Interviewer: The target is an antibiotic biosynthesis monooxygenase family protein from Pseudonocardiaceae, possibly just one domain: MIVLVNKMTVLGSAETYERLYERAGRYMEEQPGLIRYQLARSQKQPDVYFNVAEWETAEAFEQAARGERFAELLADLTGLVESDQDVYQVVFEGAPTSGE

The starting binder is a nanobody: QVQLVESGGGLVQAGGSLRLSCAASGRTYNIPAQGWFRQAPGKERESVAAISGSGSTTHYADSVKGRFTISRDNSKNTVYLQMNSLKPEDTAVYYCAALAYDDEFRYLYTFYWGQGTQVTVSS

Predicted starting complex, target first:
């Protein structure tokens, strides 16, 4: 399992960015190996977003991200955002202890 | 590394035309998207036009639809912006941008930016 983290700073309209991101998200939801994802917006810096996505493997993400359809979706974002993206290996994780 | 070099900016009268060029050099493979954006003084940057690496998909801002055309020549690694029927409100610094996949970590991507070229449309 890998975790993709992408900090996005929106240069234009945040509403336009969220609509475009939703289209990219719908594409990713159909791709093999996606576990889950979230798009979060900073409460202090409303032009800043974090995309956090969990993938089964880096190869699964690479195949989804290199698809022509994803490149087309990213073309719509060109010039609208600055991105700082990296992929992380999980070092450790935890969950609440639960009454099963 | 990708270097982007813009050319074709300048001064033009309203109603005139300009063609901007964005030549990519260095590592010119794995570039799934390129585009143009602009920034006028006192305004936010805005997207103008974008094109996919295959050239099959284009996108235009509403303010330029029907007047501007983005195209690419992959044999020259160059993207063009043909700007027709120019208006004073098109006056801005125009920037070329490219989305490139990382060569070593091929699932990461980075945006590369040109230095900008001034377009001034006089009334």
């Amino acid at each position: 399992m890998i975790v993709l983290v992408n900090k996005m700073t929106v240069l234009g309209s945040a509403e336009t960015y969220e609509r475009l991101y939703e289209r990219a998200g719908r594409y990713m939801e159909e791709q093999p190996g996606l576990i889950r994802y979230q798009l979060a917006r900073s409460q202090k810096q409303p032009d800043v977003y974090f995309n956090v996505a969990e993938w089964e493997t880096a190869e699964a993400f690479e195949q989804a991200a290199r698809g022509e359809r994803f490149a087309e979706l990213l073309a719509d974002l060109t010039g609208l955002v600055e991105s700082d993206q990296d992929v992380y290996q999980v070092v450790f994780e935890g969950a609440p202890t639960s009454g099963e | 590394q990708v270097q982007l070099v813009e050319s074709g900016g300048g001064l033009v009268q309203a109603g005139g035309s300009l063609r901007l060029s964005c030549a990519a050099s260095g590592r010119t493979y794995n570039i799934p998207a390129q585009g143009w954006f602009r920034q006028a003084p006192g305004k936010e940057r805005e997207s103008v036009a974008a094109i996919s690496g295959s050239g099959s998909t284009t996108h235009y801002a509403d303010s330029v639809k029907g007047r501007f055309t983005i195209s690419r020549d992959n044999s020259k690694n160059t993207v063009y912006l043909q700007m027709n029927s120019l208006k004073p409100e098109d006056t801005a610094v125009y920037y070329c941008a490219a989305l490139a996949y990382d060569d070593e970590f091929r699932y990461l991507y980075t945006f590369y930016w040109g230095q900008g070229t001034q377009v001034t449309v006089s009334s």

How does it sit?

Designer: It has no reliable placement on the target. Every structure and effect here comes from computer prediction, without experimental confirmation. Numbering runs sequentially along each chain, not by an antibody scheme.

Interviewer: The first mutant is S54→I/A97→V, in the binder's CDR2 and CDR3, with no known contacts. Could it boost predicted binding?

Designer: No, it likely reduces it. The binder remains unplaced, so contacts offer no explanation.

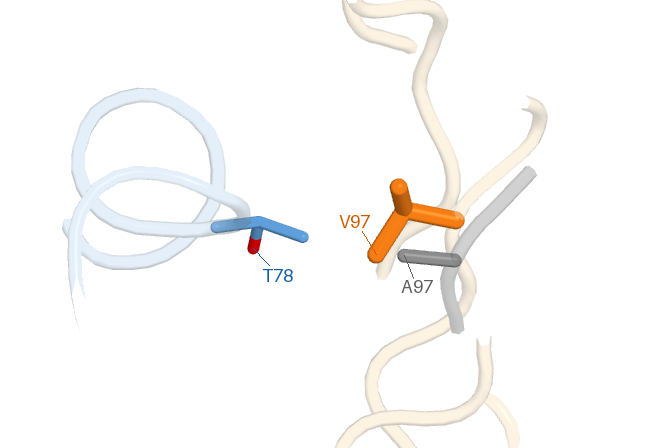
A97→V near target T78, with the old side chain gray, the new one orange and target residues blue. Only one of the repeated predictions is pictured each time, with dashes for its possible hydrogen bonds; the text follows the consensus of the predictions, so the two can differ.

Interviewer: Is T57→A/L99→Y/D102→T/R106→K, in the same loops, predicted to strengthen or weaken binding?

Designer: To weaken it. Neither version settles into a pose, leaving the cause unclear.

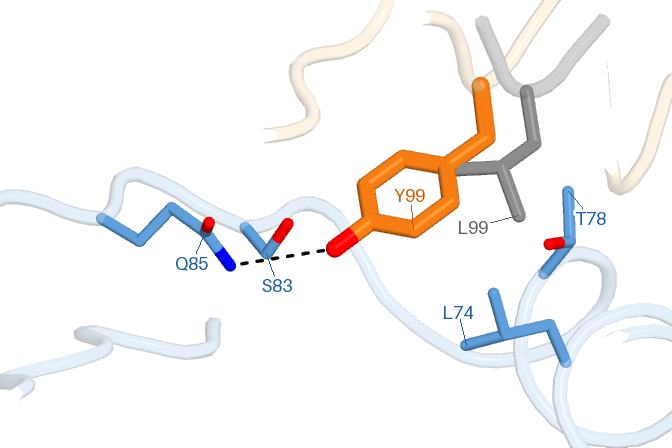
L99→Y with target L74, T78, S83 and Q85.

Interviewer: True or false: L108→R, in CDR3, is predicted to bind less tightly than the starting design.

Designer: True. A hydrophobic side chain becomes charged, but its surroundings are uncertain before and after.

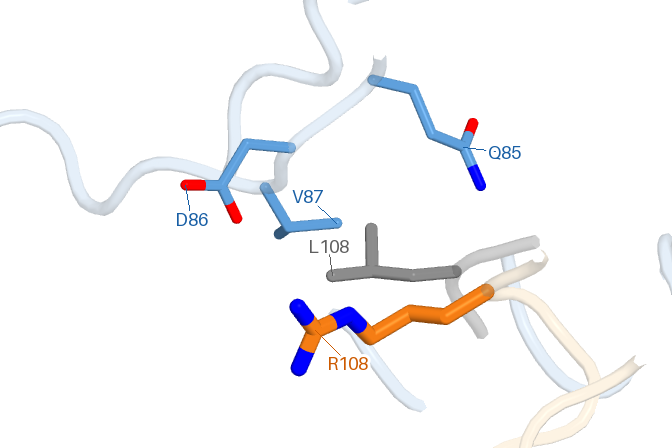
L108→R with target Q85, D86 and V87.

Interviewer: Would N30→P/S52→Y/L99→E/Y107→D, spanning all three CDRs, hurt the modelled grip?

Designer: Yes, it would weaken it, again without a dependable pose. The starting design remains the incumbent.

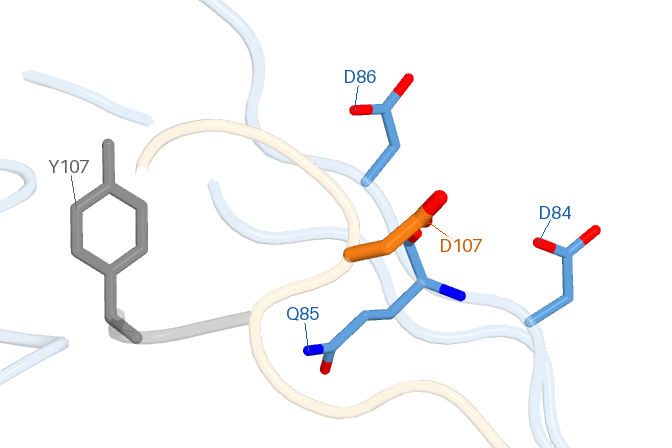
Y107→D with target D84, Q85 and D86, the old binder overlaid on the new pose.

Interviewer: Does S52→V/Y107→F, removing a hydroxyl from both CDR2 and CDR3, enhance predicted binding?

Designer: Yes, greatly, and it becomes the incumbent. A pose emerges, with V52 against the target's helical E68, A71 and E72, and F107 against A58, F61, E62 and V87. Nonpolar groups are probably easier to bury there, though the two edits' contributions can't be separated.

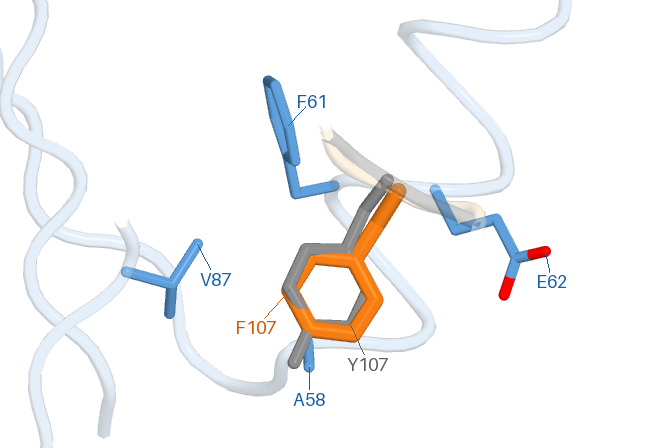
Y107→F with target A58, F61, E62 and V87.

Interviewer: Next is V52→N/T57→K/Y101→Q/R106→Y. Besides V52's contacts, T57 touches target E72, Y101 hydrogen-bonds to A65's backbone and rests on R66, and R106 pairs with E62 near the like-charged R66. Could this boost affinity?

Designer: No, predicted binding falls sharply and the pose is lost. Disturbing CDR2 packing and CDR3's polar contacts together may be too much.

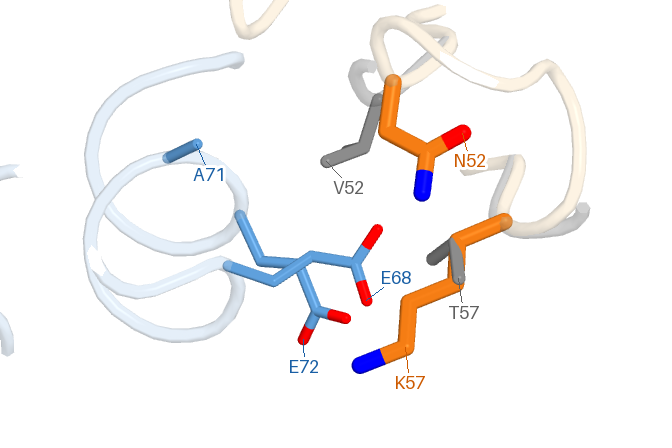
V52→N/T57→K overlaid on the earlier pose, with target E68, A71 and E72.

Interviewer: A33→V/T57→S/Y101→W/R106→D revisits three of those positions and adds CDR1's A33, which touches target A75. Is it predicted to strengthen or weaken binding?

Designer: To strengthen it, and all four edits carry forward. V33 reaches target A71, A75 and T78, plausibly filling space better. S57 hydrogen-bonds to E72, while W101 only grazes A65. D106 forms a salt bridge with R66 but lies near the like-charged E62. Elsewhere, binder H59 and Y109 gain hydrogen bonds to E72 and N6 respectively, while framework F37 and S47 lose contacts around target D76. No single edit can claim the gain.

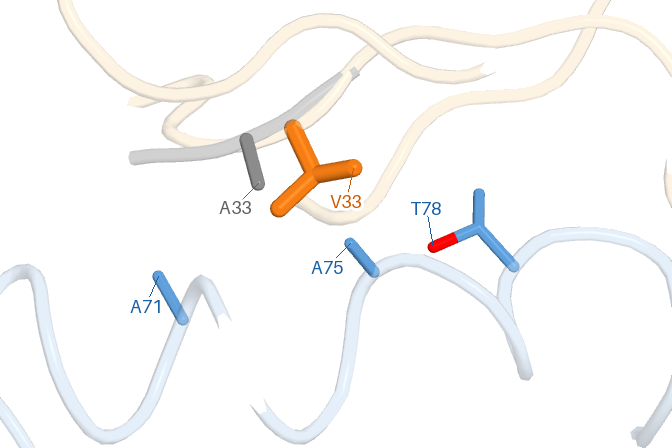
A33→V with target A71, A75 and T78.

Interviewer: Consider V33→M/A97→Q/A98→S/F107→L. V33 sits on that same patch, A97 meets target T78, A98 brushes it, and F107 covers F61, E62 and V87. True or false: predicted binding is weaker than the incumbent's.

Designer: True, much weaker, with no settled pose. Longer side chains may crowd T78, and leucine may poorly replace the ring.

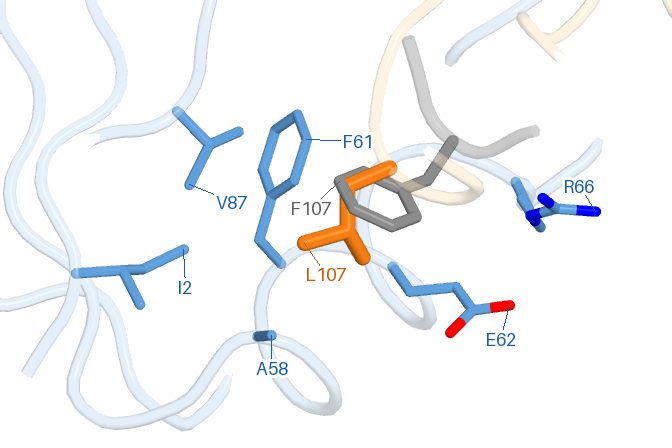
F107→L with target residues including F61, E62 and V87.

Interviewer: Binder L108 lies along the target strand at Q85, D86 and V87. Would L108→W hurt the grip?

Designer: Yes, severely, in the prediction. The binder loses its placement, perhaps because the bulky indole cannot fit against that strand.

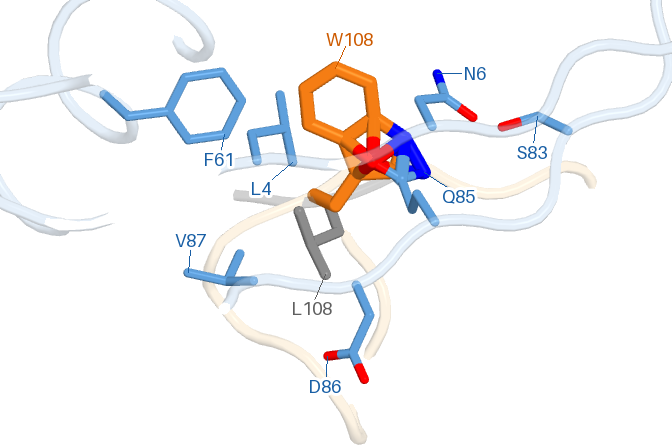
L108→W with target residues including Q85, D86 and V87.

Interviewer: Now G53→R/A97→G/D106→Y/Y109→G. G53 skims target E68, A97 touches T78 and D106 pairs with R66. Y109 hydrogen-bonds to N6, contacts L74 and Q85, and makes a backbone hydrogen bond to Q85. Does this enhance predicted binding?

Designer: No, it reduces it drastically, leaving no reliable pose. Removing a salt bridge and a well-connected ring could both contribute.

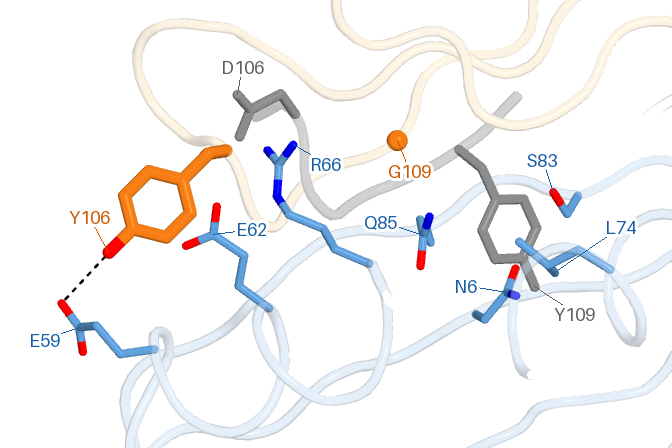
Y109→G/D106→Y with target residues including N6, R66, L74 and Q85.

Interviewer: Could V33→T alone, against target A71, A75 and T78, boost binding?

Designer: No, it likely reduces it. Threonine keeps only the A75 contact. Its shape resembles valine's, so the hydroxyl probably suits this largely nonpolar patch less than a methyl does.

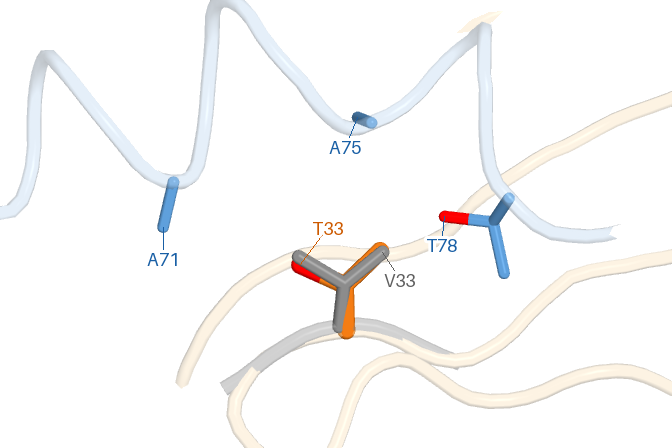
V33→T with target A71, A75 and T78.

Interviewer: In S56→K/Y109→T, CDR2's S56 has no lasting contact, while Y109 meets target N6, L74 and Q85. Is the prediction stronger or weaker?

Designer: Far weaker, and the pose dissolves. Threonine probably cannot span the tyrosine's site, though the lysine may also matter.

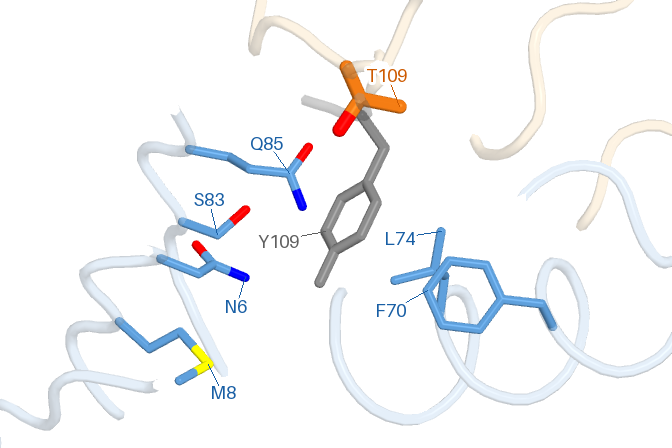
Y109→T with target residues including N6, L74 and Q85.

Interviewer: Binder S54 just grazes target E68. True or false: S54→Y is expected to bind less tightly than the incumbent.

Designer: False; it is predicted to bind more tightly and takes over. Y54 makes no persistent contact, so the gain has no direct explanation. Binder L108 shifts from target V87 to F61, W113 picks up G79, and V52 leaves A71, suggesting an indirect adjustment.

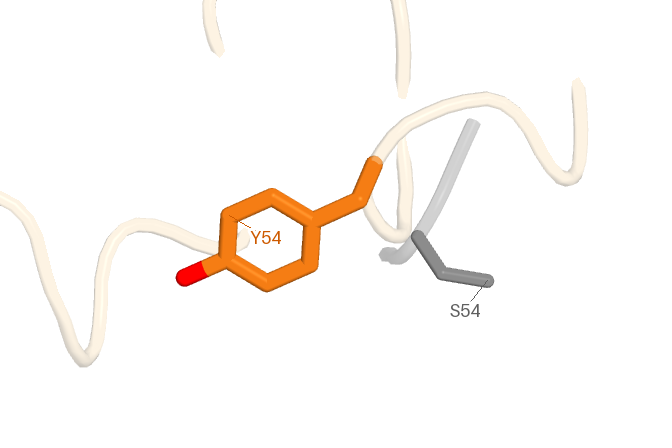
S54→Y, with no target residue close enough to draw.

Interviewer: Take V52→Y/F107→N/Y109→S/F111→I. V52 touches target E72, F107 covers F61 and E62, and Y109 now also reaches S83. CDR3's F111 nestles among L77, T78, V81 and S83. Would this hurt the modelled grip?

Designer: Yes, heavily, and no clear pose survives. Losing three aromatic rings from CDR3 probably strips away much of the packing.

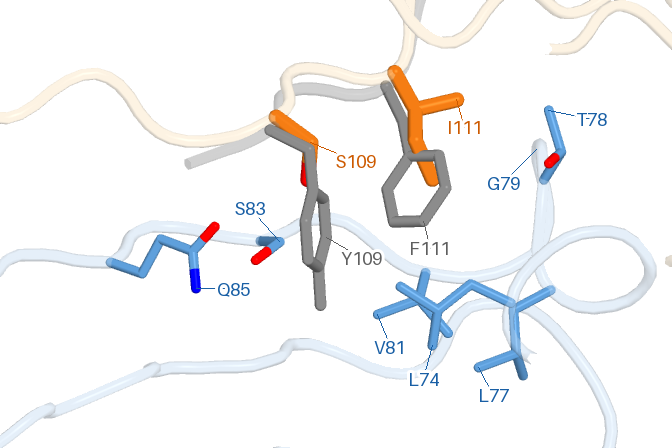
Y109→S/F111→I overlaid on the earlier pose, with target residues including L74, L77, V81 and Q85.

Interviewer: Does Y109→L alone, at target N6, L74, S83 and Q85, enhance predicted binding?

Designer: No, it reduces it greatly. Leucine keeps the backbone bond to Q85 and touches F70, but loses the N6 hydrogen bond and the tyrosine's packing. Elsewhere, binder V52 and H59 gain contacts, while F37, E44 and L108 lose some. Hydrophobicity alone seems insufficient; the site probably needs the ring, its hydroxyl or both.

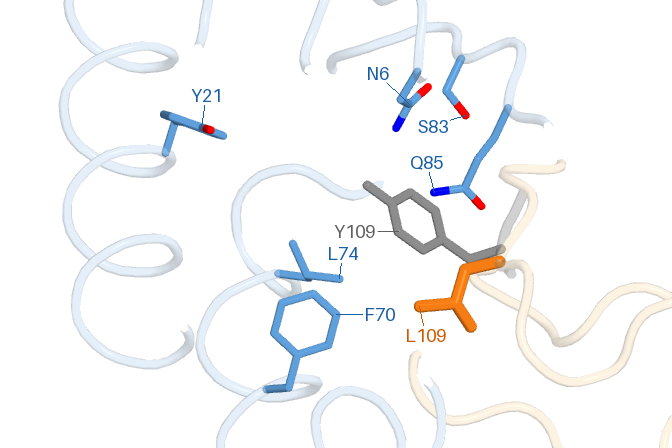
Y109→L with target residues including N6, F70, L74 and Q85.

Interviewer: In V52→I/S57→A/F107→S/F111→I, V52 and S57 both meet target E72, the serine by a hydrogen bond. F107 rests by F61, and F111 by L77 and V81. Could this boost affinity?

Designer: No, predicted binding drops steeply, with no trustworthy pose. The loss of two rings and a hydrogen bond is a plausible cause.

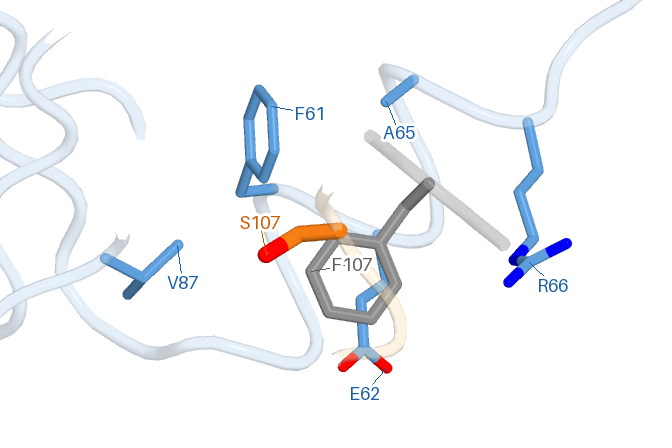
F107→S with target residues including F61, E62 and V87.

Interviewer: Which design is best overall?

Designer: The one carrying A33→V/S52→V/S54→Y/T57→S/Y101→W/R106→D/Y107→F. Its predicted binding far exceeds the start's, with a moderately confident interface. Its sequence is: QVQLVESGGGLVQAGGSLRLSCAASGRTYNIPVQGWFRQAPGKERESVAAIVGYGSSTHYADSVKGRFTISRDNSKNTVYLQMNSLKPEDTAVYYCAALAWDDEFDFLYTFYWGQGTQVTVSS

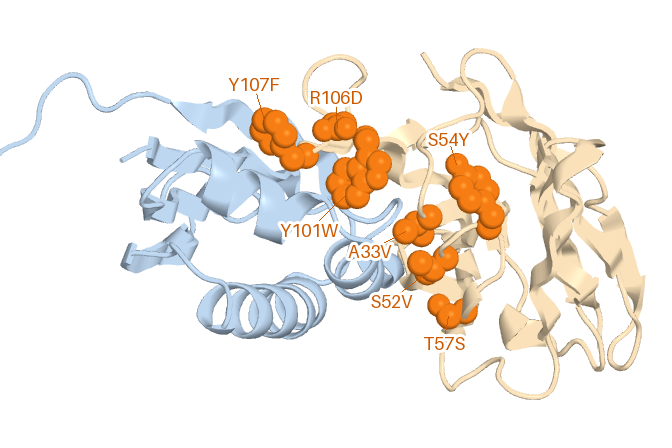
The final complex, with the target pale blue, the binder pale orange and side chains that differ from the start as orange spheres.

Interviewer: What does this target want from a binder?

Designer: The predictions favor an aromatic CDR3 spread across the target's helices and neighboring strands: tyrosine at 109 for N6, L74 and Q85, phenylalanine at 107 for F61, and phenylalanine at 111 for L77 and V81. They also favor leucine at 108, valine at 33 against A71, A75 and T78, and, less explicably, tyrosine at 54.

Binder V52 packs against target E72, S57 and H59 hydrogen-bond to it, and D106 pairs with R66. Framework F37, R45 and W113 extend the interface around target G79.

The clearest things to avoid, each shown by a lone edit, are leucine at 109, tryptophan at 108 and polar threonine at 33. Replacing F107 or F111 also looks unfavorable, though that evidence comes only from combined edits.